Engineer: The target is a tetratricopeptide repeat protein from Microseira wollei: MKKSQKSKGKKEINVGGSSVQSLLKKAVEQHESGKLYPAETLYKQVVKIQPNHLNANVALAEILQAENKLDEAIEAYKKVLKLQPNNQIAVVALNNLGNAFKEKGKLDEAVEYYQQALKIKPDADVYNNLATTLS

The starting nanobody, numbered sequentially, is: QVQLVESGGGLVQPGGSLRLSCAASRSILLRLYSGWYRQAPGKERESVASHRLFGGTNYADSVKGRFTISRDNAKNTVYLQMNSLKPEDTAVYYCTTRGLKGDPPSWGQGTQVTVSS

Structure prediction before any mutation:
């Protein structure tokens, strides 16, 4: 709850940087406590206000994938990749895209995403995911 | 499974510094979250510092400006630099990393930090 939140069961979504920061802080607290549904709800509010908020989109993708909401997770990871295309964040997003397509049985797509991750930075866990997908 | 081993704890006087290390048994490149927690006798484990690959760092109010979390992916190691140590920082310090897909967090066995005059 933000300190400026109105009482008596009425909730207002503040727009602006400070309200996004408050929502994100609460979302992170819920997420780290393992309360995935409340965290997801809060991250979605952050993304509604700031659609390109990197941290919220990554966290949302992580939660959506853990809930097996693969299509939504894929869209969130693609947004993350567009925002951060060539660094460690990209490697994580590409690996997780690979995992999501693997879960959907779309093995050719999974392989392609793992290979893109490896072109950015070799990593034993990504190689392992690629190998298990090829077998 | 990622196995974590904390080191660098010890006895230090108030105002002193320590650098804790958390060596991982395998790559941490894909680990979205790294964190340090501490637990003093008779108290609950509390978050001290965290770093999210996509979200920057967060510190407990009691350690802001004194502690710094960092990581070195090439060495598969997470660090906690602790400066201006106080007796209330006395605790067993644990590191953790967390991947994706609901993997349980990996925890180390902890390293004791004792701050006393």
């Amino acid at each position: 709850m933000k300190k400026s939140q109105k009482s008596k069961g009425k909730k207002e979504i503040n727009v602006g940087g400070s309200s996004v920061q408050s929502l994100l802080k609460k979302a992170v607290e819920q997420h780290e406590s393992g309360k995935l549904y409340p965290a997801e709800t809060l991250y979605k509010q952050v993304v509604k206000i700031q659609p390109n908020h990197l941290n919220a989109n990554v966290a949302l993708a992580e939660i959506l994938q853990a809930e097996n909401k693969l299509d939504e997770a894929i869209e969130a990871y693609k947004k993350v990749l567009k925002l951060q295309p060539n660094n460690q964040i990209a490697v994580v997003a590409l690996n997780n895209l690979g995992n999501a397509f693997k879960e959907k049985g779309k093995l050719d797509e999974a392989v392609e995403y793992y290979q893109q991750a490896l072109k950015i930075k070799p990593d034993a866990d990504v190689y392992n995911n690629l190998a298990t997908t090829l077998s | 499974q990622v196995q974590l081993v904390e080191s660098g704890g010890g006895l230090v006087q108030p105002g002193g510094s320590l650098r804790l290390s958390c060596a991982a048994s395998r790559s941490i490149l894909l680990r979205l979250y790294s964190g340090w927690y501490r637990q003093a006798p008779g108290k609950e484990r509390e978050s001290v510092a965290s770093h999210r690959l996509f979200g920057g760092t967060n510190y407990a109010d009691s350690v802001k400006g004194r502690f710094t979390i960092s990581r070195d992916n090439a060495k598969n190691t997470v660090y906690l630099q602790m400066n201006s140590l106080k007796p209330e920082d006395t605790a067993v310090y644990y590191c953790t990393t967390r991947g994706l897909k609901g993997d349980p967090p990996s925890w180390g066995q902890g390293t004791q930090v004792t701050v006393s005059s």

Analyst: Every structure and binding change here is computed, not measured.

Engineer: Do the nanobody changes Ser50 to Ala, Leu53 to Met and Gly102 to Ala enhance binding?

Analyst: No, predicted binding falls sharply, with no reliable pose. In CDR2, Leu53 lay against the target's Gln88, Ile89 and Val92, while the other two contributed little contact. Flexible methionine may fit worse, but no change is isolated.

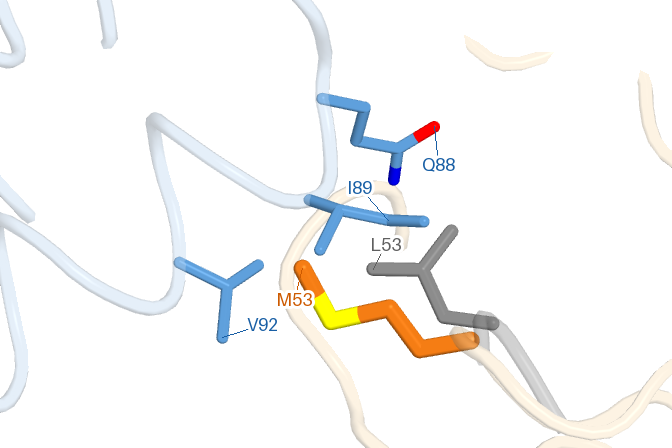
Leu53 to Met, overlaid on the earlier pose near Gln88, Ile89 and Val92, with the old side chain gray, the new orange and target residues blue. Each close-up shows one of several predicted models, with close polar atoms joined by dashes; the discussion ignores those that don't recur across predictions.

Engineer: Can I order Leu29 to Val, Arg98 to Pro and Leu100 to Phe without losing binding?

Analyst: No, expect a large drop and no trustworthy pose. Leu29 in CDR1 touched the target's Gln88, Lys121 and Asp123. In CDR3, Arg98 paired with target Glu62, and Leu100 met Glu62 and Asn96. Both loops' anchors may be disturbed.

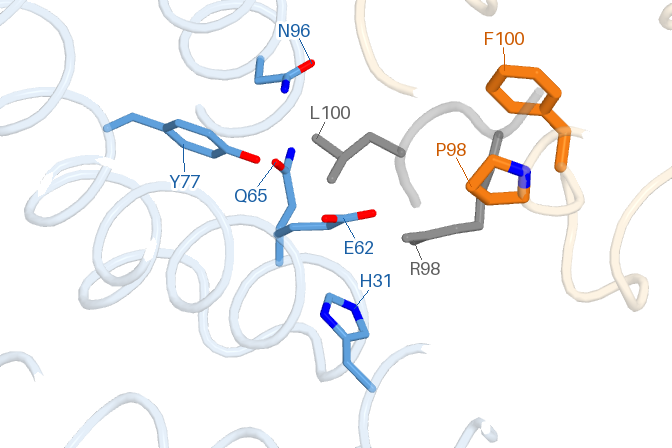
Leu100 to Phe and Arg98 to Pro, overlaid on the earlier pose near target Glu62 and Asn96.

Engineer: Do Arg26 to Asp, Ile28 to Val and Leu100 to Pro leave binding unchanged?

Analyst: No, predicted binding plunges and the pose is uncertain. Arg26 formed a salt bridge with target Asp125, which aspartate could repel. Proline may also bend CDR3, while Ile28 had no steady contact.

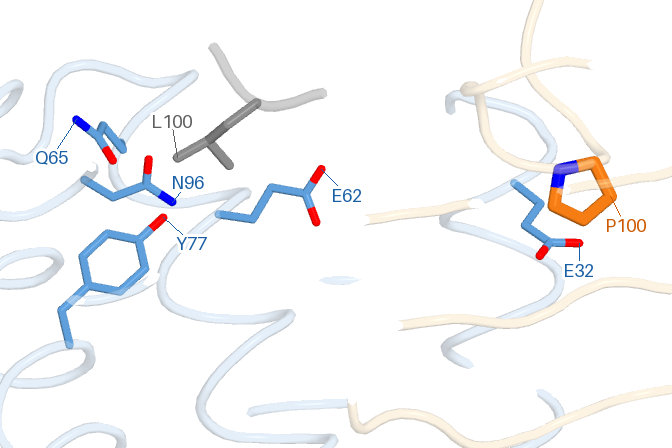
Leu100 to Pro, overlaid on the earlier pose near target Glu62 and Asn96.

Engineer: Would Ile28 to Gln with Leu100 to Phe raise or lower binding?

Analyst: Lower it greatly, the model suggests, with no dependable placement. Phenylalanine may not fit leucine's spot by target Glu62, or Ile28 may support CDR1 internally.

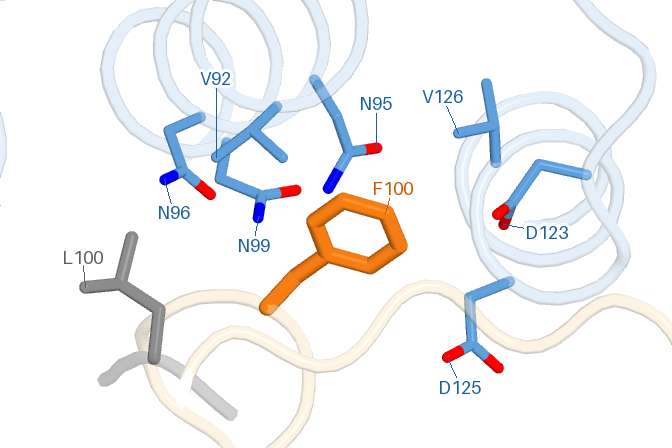
Leu100 to Phe, with target Asn95, Asn96 and Asn99.

Engineer: Do Arg26 to Met, Tyr33 to Phe and Leu100 to Gln improve binding?

Analyst: No, it is predicted to be far weaker, without a clear pose. Methionine cannot make the salt bridge, Tyr33 loses its hydroxyl beside target Glu32, and position 100 turns polar. Any could matter.

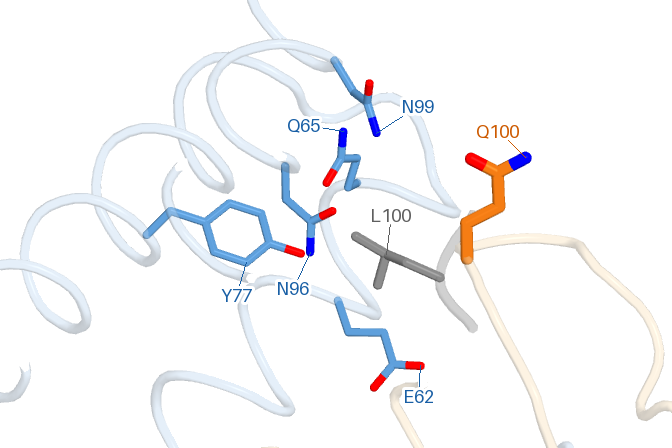
Leu100 to Gln, overlaid on the earlier pose near target Glu62 and Asn96.

Engineer: Is it safe to order Ile28 to Leu with Leu30 to Thr?

Analyst: No, expect a steep loss, with the pose unresolved. Leu30 nestled against the target's Val92, Asn95 and Val126. Shorter, polar threonine probably covers those valines poorly.

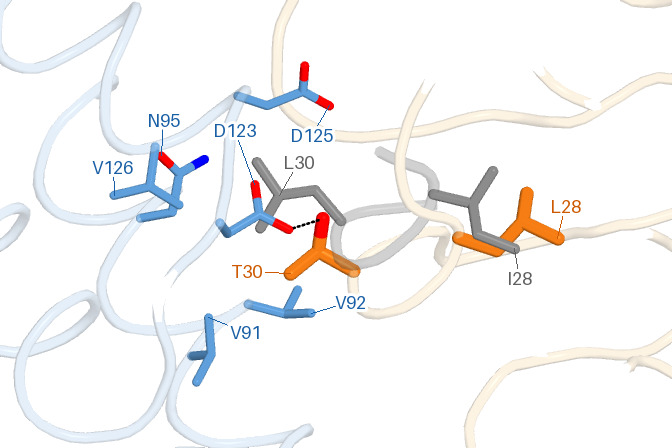
Leu30 to Thr and Ile28 to Leu, with target Val92, Asn95 and Val126.

Engineer: Does binding stay the same with Leu30 to Ala, Tyr33 to Phe and Gly55 to Arg?

Analyst: No, computed binding drops heavily and no convincing pose emerges. Alanine would leave the same valine patch exposed, though Tyr33 changes too, and bulky arginine replaces a glycine that only grazed target Asn55.

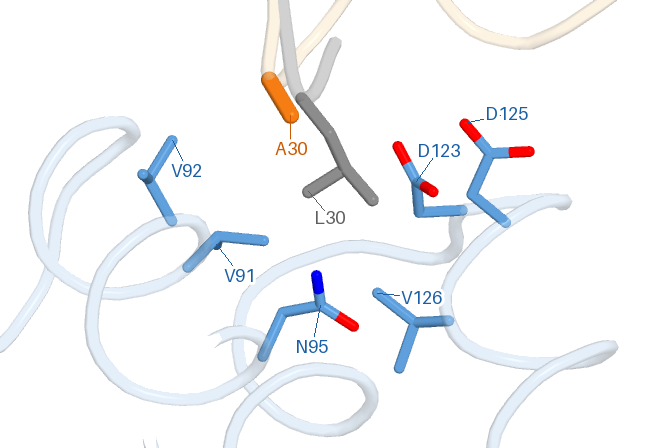
Leu30 to Ala, with target Val92, Asn95 and Val126.

Engineer: Which way would Arg31 to Ile with Gly56 to Ser move binding?

Analyst: Far down, in the prediction, again without a reliable pose. Neither residue steadily touched the target, so contacts don't explain this.

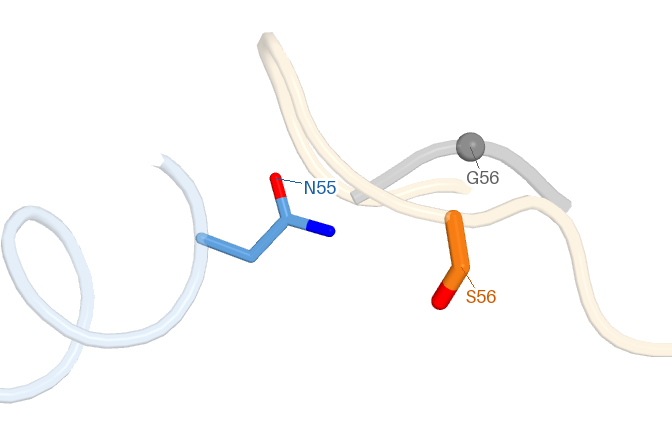
Gly56 to Ser, overlaid on the earlier pose near target Asn55.

Engineer: Do Leu29 to Tyr, Leu53 to Tyr and Gly55 to Leu enhance binding?

Analyst: Yes, predicted binding improves, making this the working design. Tyr29 keeps the backbone hydrogen bond to target Gln88 and trades Asp123 for Val91. Leu55 reaches the target's Leu24, Val28 and Asn55. The added hydrophobic contact may outweigh Tyr53 losing target Val92 and Arg98 losing its salt bridge.

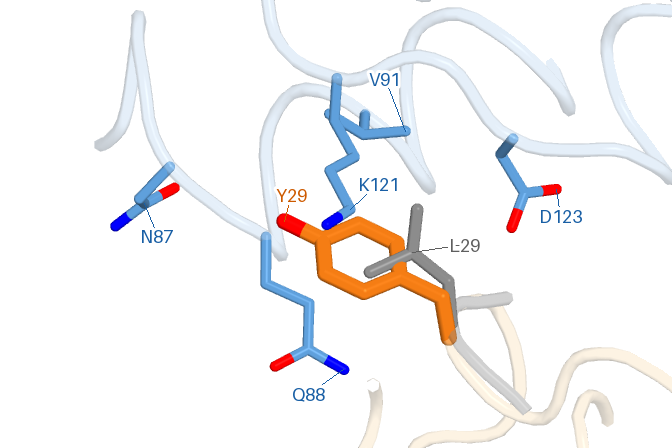
Leu29 to Tyr, with target Gln88, Val91 and Lys121.

Engineer: Can I order Tyr29 to Trp, Leu55 to Pro and Lys101 to Arg without risking binding?

Analyst: No, binding is expected to drop. Trp29 loses target Val91 and Pro55 loses steady contact, though Arg101 gains target Asn99. Ser27 also loses its hydrogen bond to target Asp123, and Leu30 leaves target Asn95 and Val126. Perhaps the larger ring displaces CDR1.

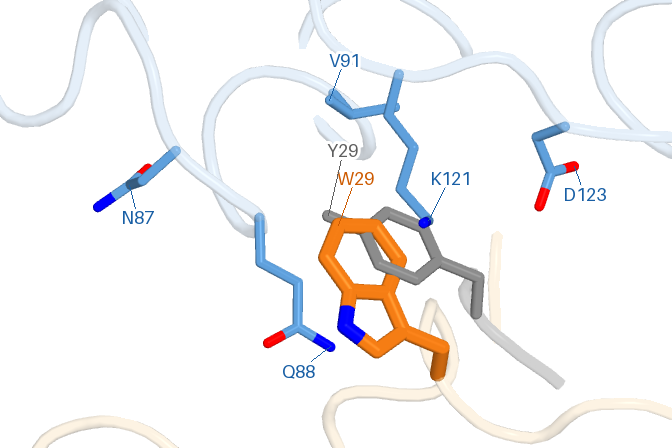
Tyr29 to Trp, with target Gln88, Val91 and Lys121.

Engineer: Do Tyr53 to Leu and Lys101 to Pro leave binding unchanged?

Analyst: No, modelled binding rises, and both carry forward. Lys101 had no steady partner, whereas Pro101 rests on the target's His31, Leu36 and Glu62. The restored Leu53 keeps target Gln88 but drops Ile89. Proline's new packing and rigidity plausibly help, though the changes come together.

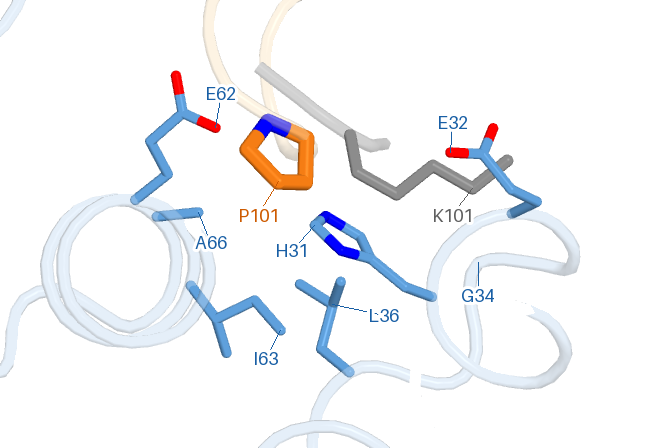
Lys101 to Pro, with target His31, Leu36 and Glu62.

Engineer: Would Tyr29 to Phe, Phe54 to Tyr and Arg98 to Gln raise or lower binding?

Analyst: Raise it, the model says, so this becomes the working design. Phe29 keeps tyrosine's contacts, and position 98 has no steady partner before or after. Tyr54 retains the backbone bond to target Asn55 and swaps Ile89 for His31, Asn55, Val58, Ala59 and Glu62. It also hydrogen-bonds to Glu62, suggesting its hydroxyl helps.

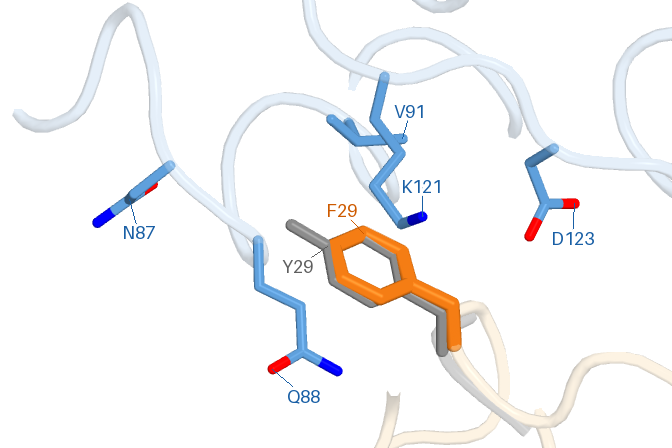
Tyr29 to Phe, with target Gln88, Val91 and Lys121.

Engineer: Do Leu30 to Ile, Tyr54 to Ala and Pro101 to Ala strengthen binding?

Analyst: No, predicted binding falls a long way. Ile30 trades target Asn95 for Asp125. Ala54 keeps only target Asn55 and Val58, and Ala101 holds nothing steadily. Removing both rings probably uncovers the surface around target His31 and Glu62.

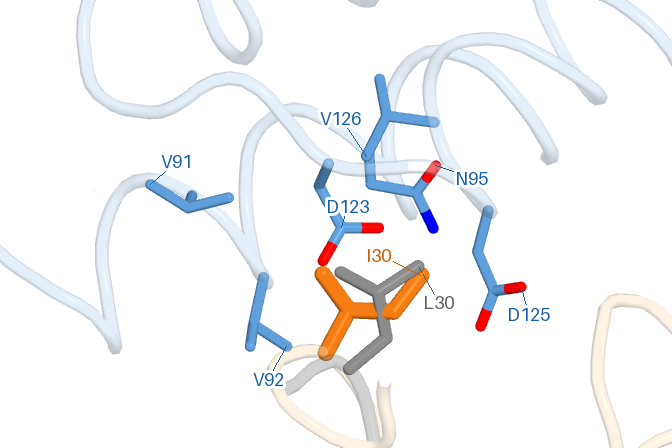
Leu30 to Ile, with target Val92, Asn95, Asp125 and Val126.

Engineer: Could I order Arg26 to Thr, Leu32 to Trp and Leu55 to Val and keep binding?

Analyst: No, expect a large loss and no credible pose. Threonine gives up the bridge to target Asp125. Tryptophan may crowd the target's Gln88 and Val92, where Leu32 sat, and valine may fall short of target His31, which Leu55 now touches.

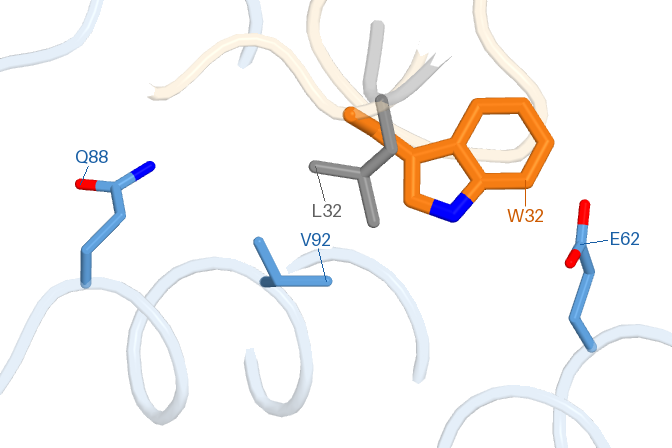
Leu32 to Trp, with target Glu62, Gln88 and Val92.

Engineer: Is binding unaffected by Leu100 to Trp with Gly102 to Val?

Analyst: No, computed binding goes down. Leu100 lay against the target's Glu62 and Gln65, but Trp100 only brushes His31, which Pro101 loses. Val102 loses glycine's faint touch on target Leu36. The extra bulk may unseat CDR3.

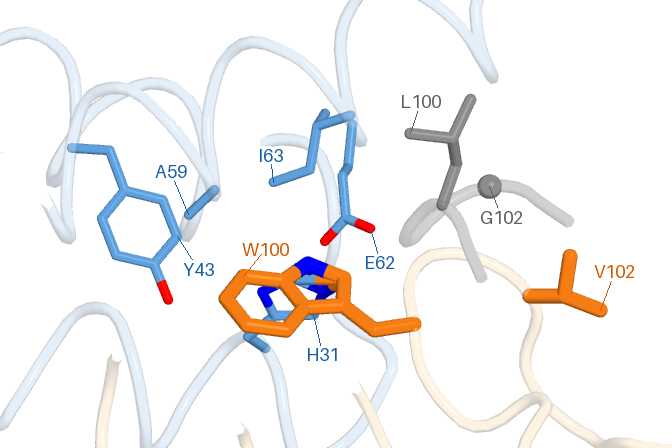
Leu100 to Trp and Gly102 to Val, with the old binder overlaid on the new pose near target His31 and Glu62.

Engineer: Would Leu32 to Ile with Leu55 to Ser raise or lower binding?

Analyst: Lower it substantially, by prediction. Ile32 exchanges target Gln88 for Glu62 and Ile89, and Ser55 moves from target His31 to Asn55. Despite gains elsewhere, Tyr54 loses its backbone bond and Leu100 loses both partners, suggesting a poorer overall fit.

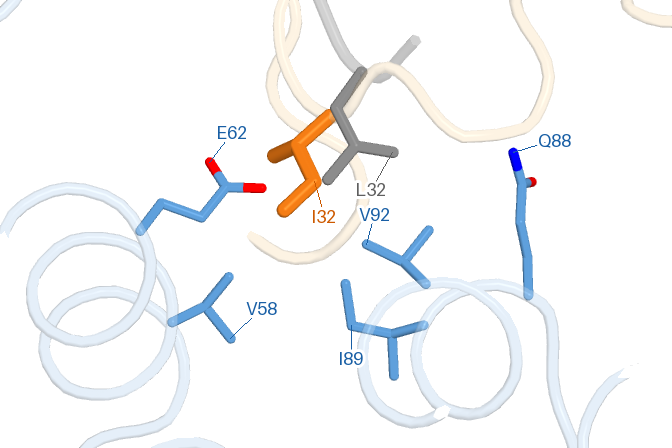
Leu32 to Ile, with target Glu62, Gln88, Ile89 and Val92.

Engineer: Which design is best overall?

Analyst: The working design from round twelve, confidently posed and predicted to bind far better than the start, carries Phe29, Tyr54, Leu55, Gln98 and Pro101: QVQLVESGGGLVQPGGSLRLSCAASRSIFLRLYSGWYRQAPGKERESVASHRLYLGTNYADSVKGRFTISRDNAKNTVYLQMNSLKPEDTAVYYCTTQGLPGDPPSWGQGTQVTVSS

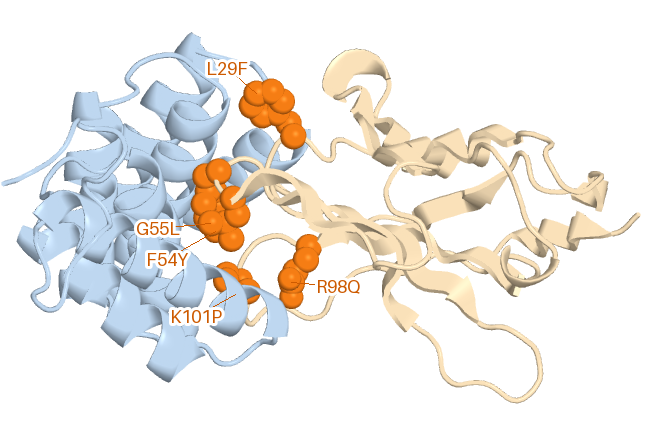
The final complex, target pale blue and binder pale orange, with side chains differing from the start as orange spheres.

Engineer: What does this target want from a binder?

Analyst: The predictions favor hydrophobic packing edged with polar bonds. In CDR1, that means Phe or Tyr at 29 against target Gln88, Val91 and Lys121, and leucines at 30 and 32 around target Val92. Binder Arg26, Ser27 and framework Asn73 bond to target Asp125, Asp123 and Gln88, respectively.

In CDR2 and CDR3, they favor Leu53 by target Gln88 and Ile89, with Tyr54, Leu55, Leu100 and Pro101 covering the area around target His31 and Glu62. The Arg98 salt bridge appears dispensable.

They disfavor tryptophan at 29, 32 or 100, smaller side chains at 30, 54 or 55, and losing Arg26's charge. Because changes always came in groups, each single-position preference remains an inference.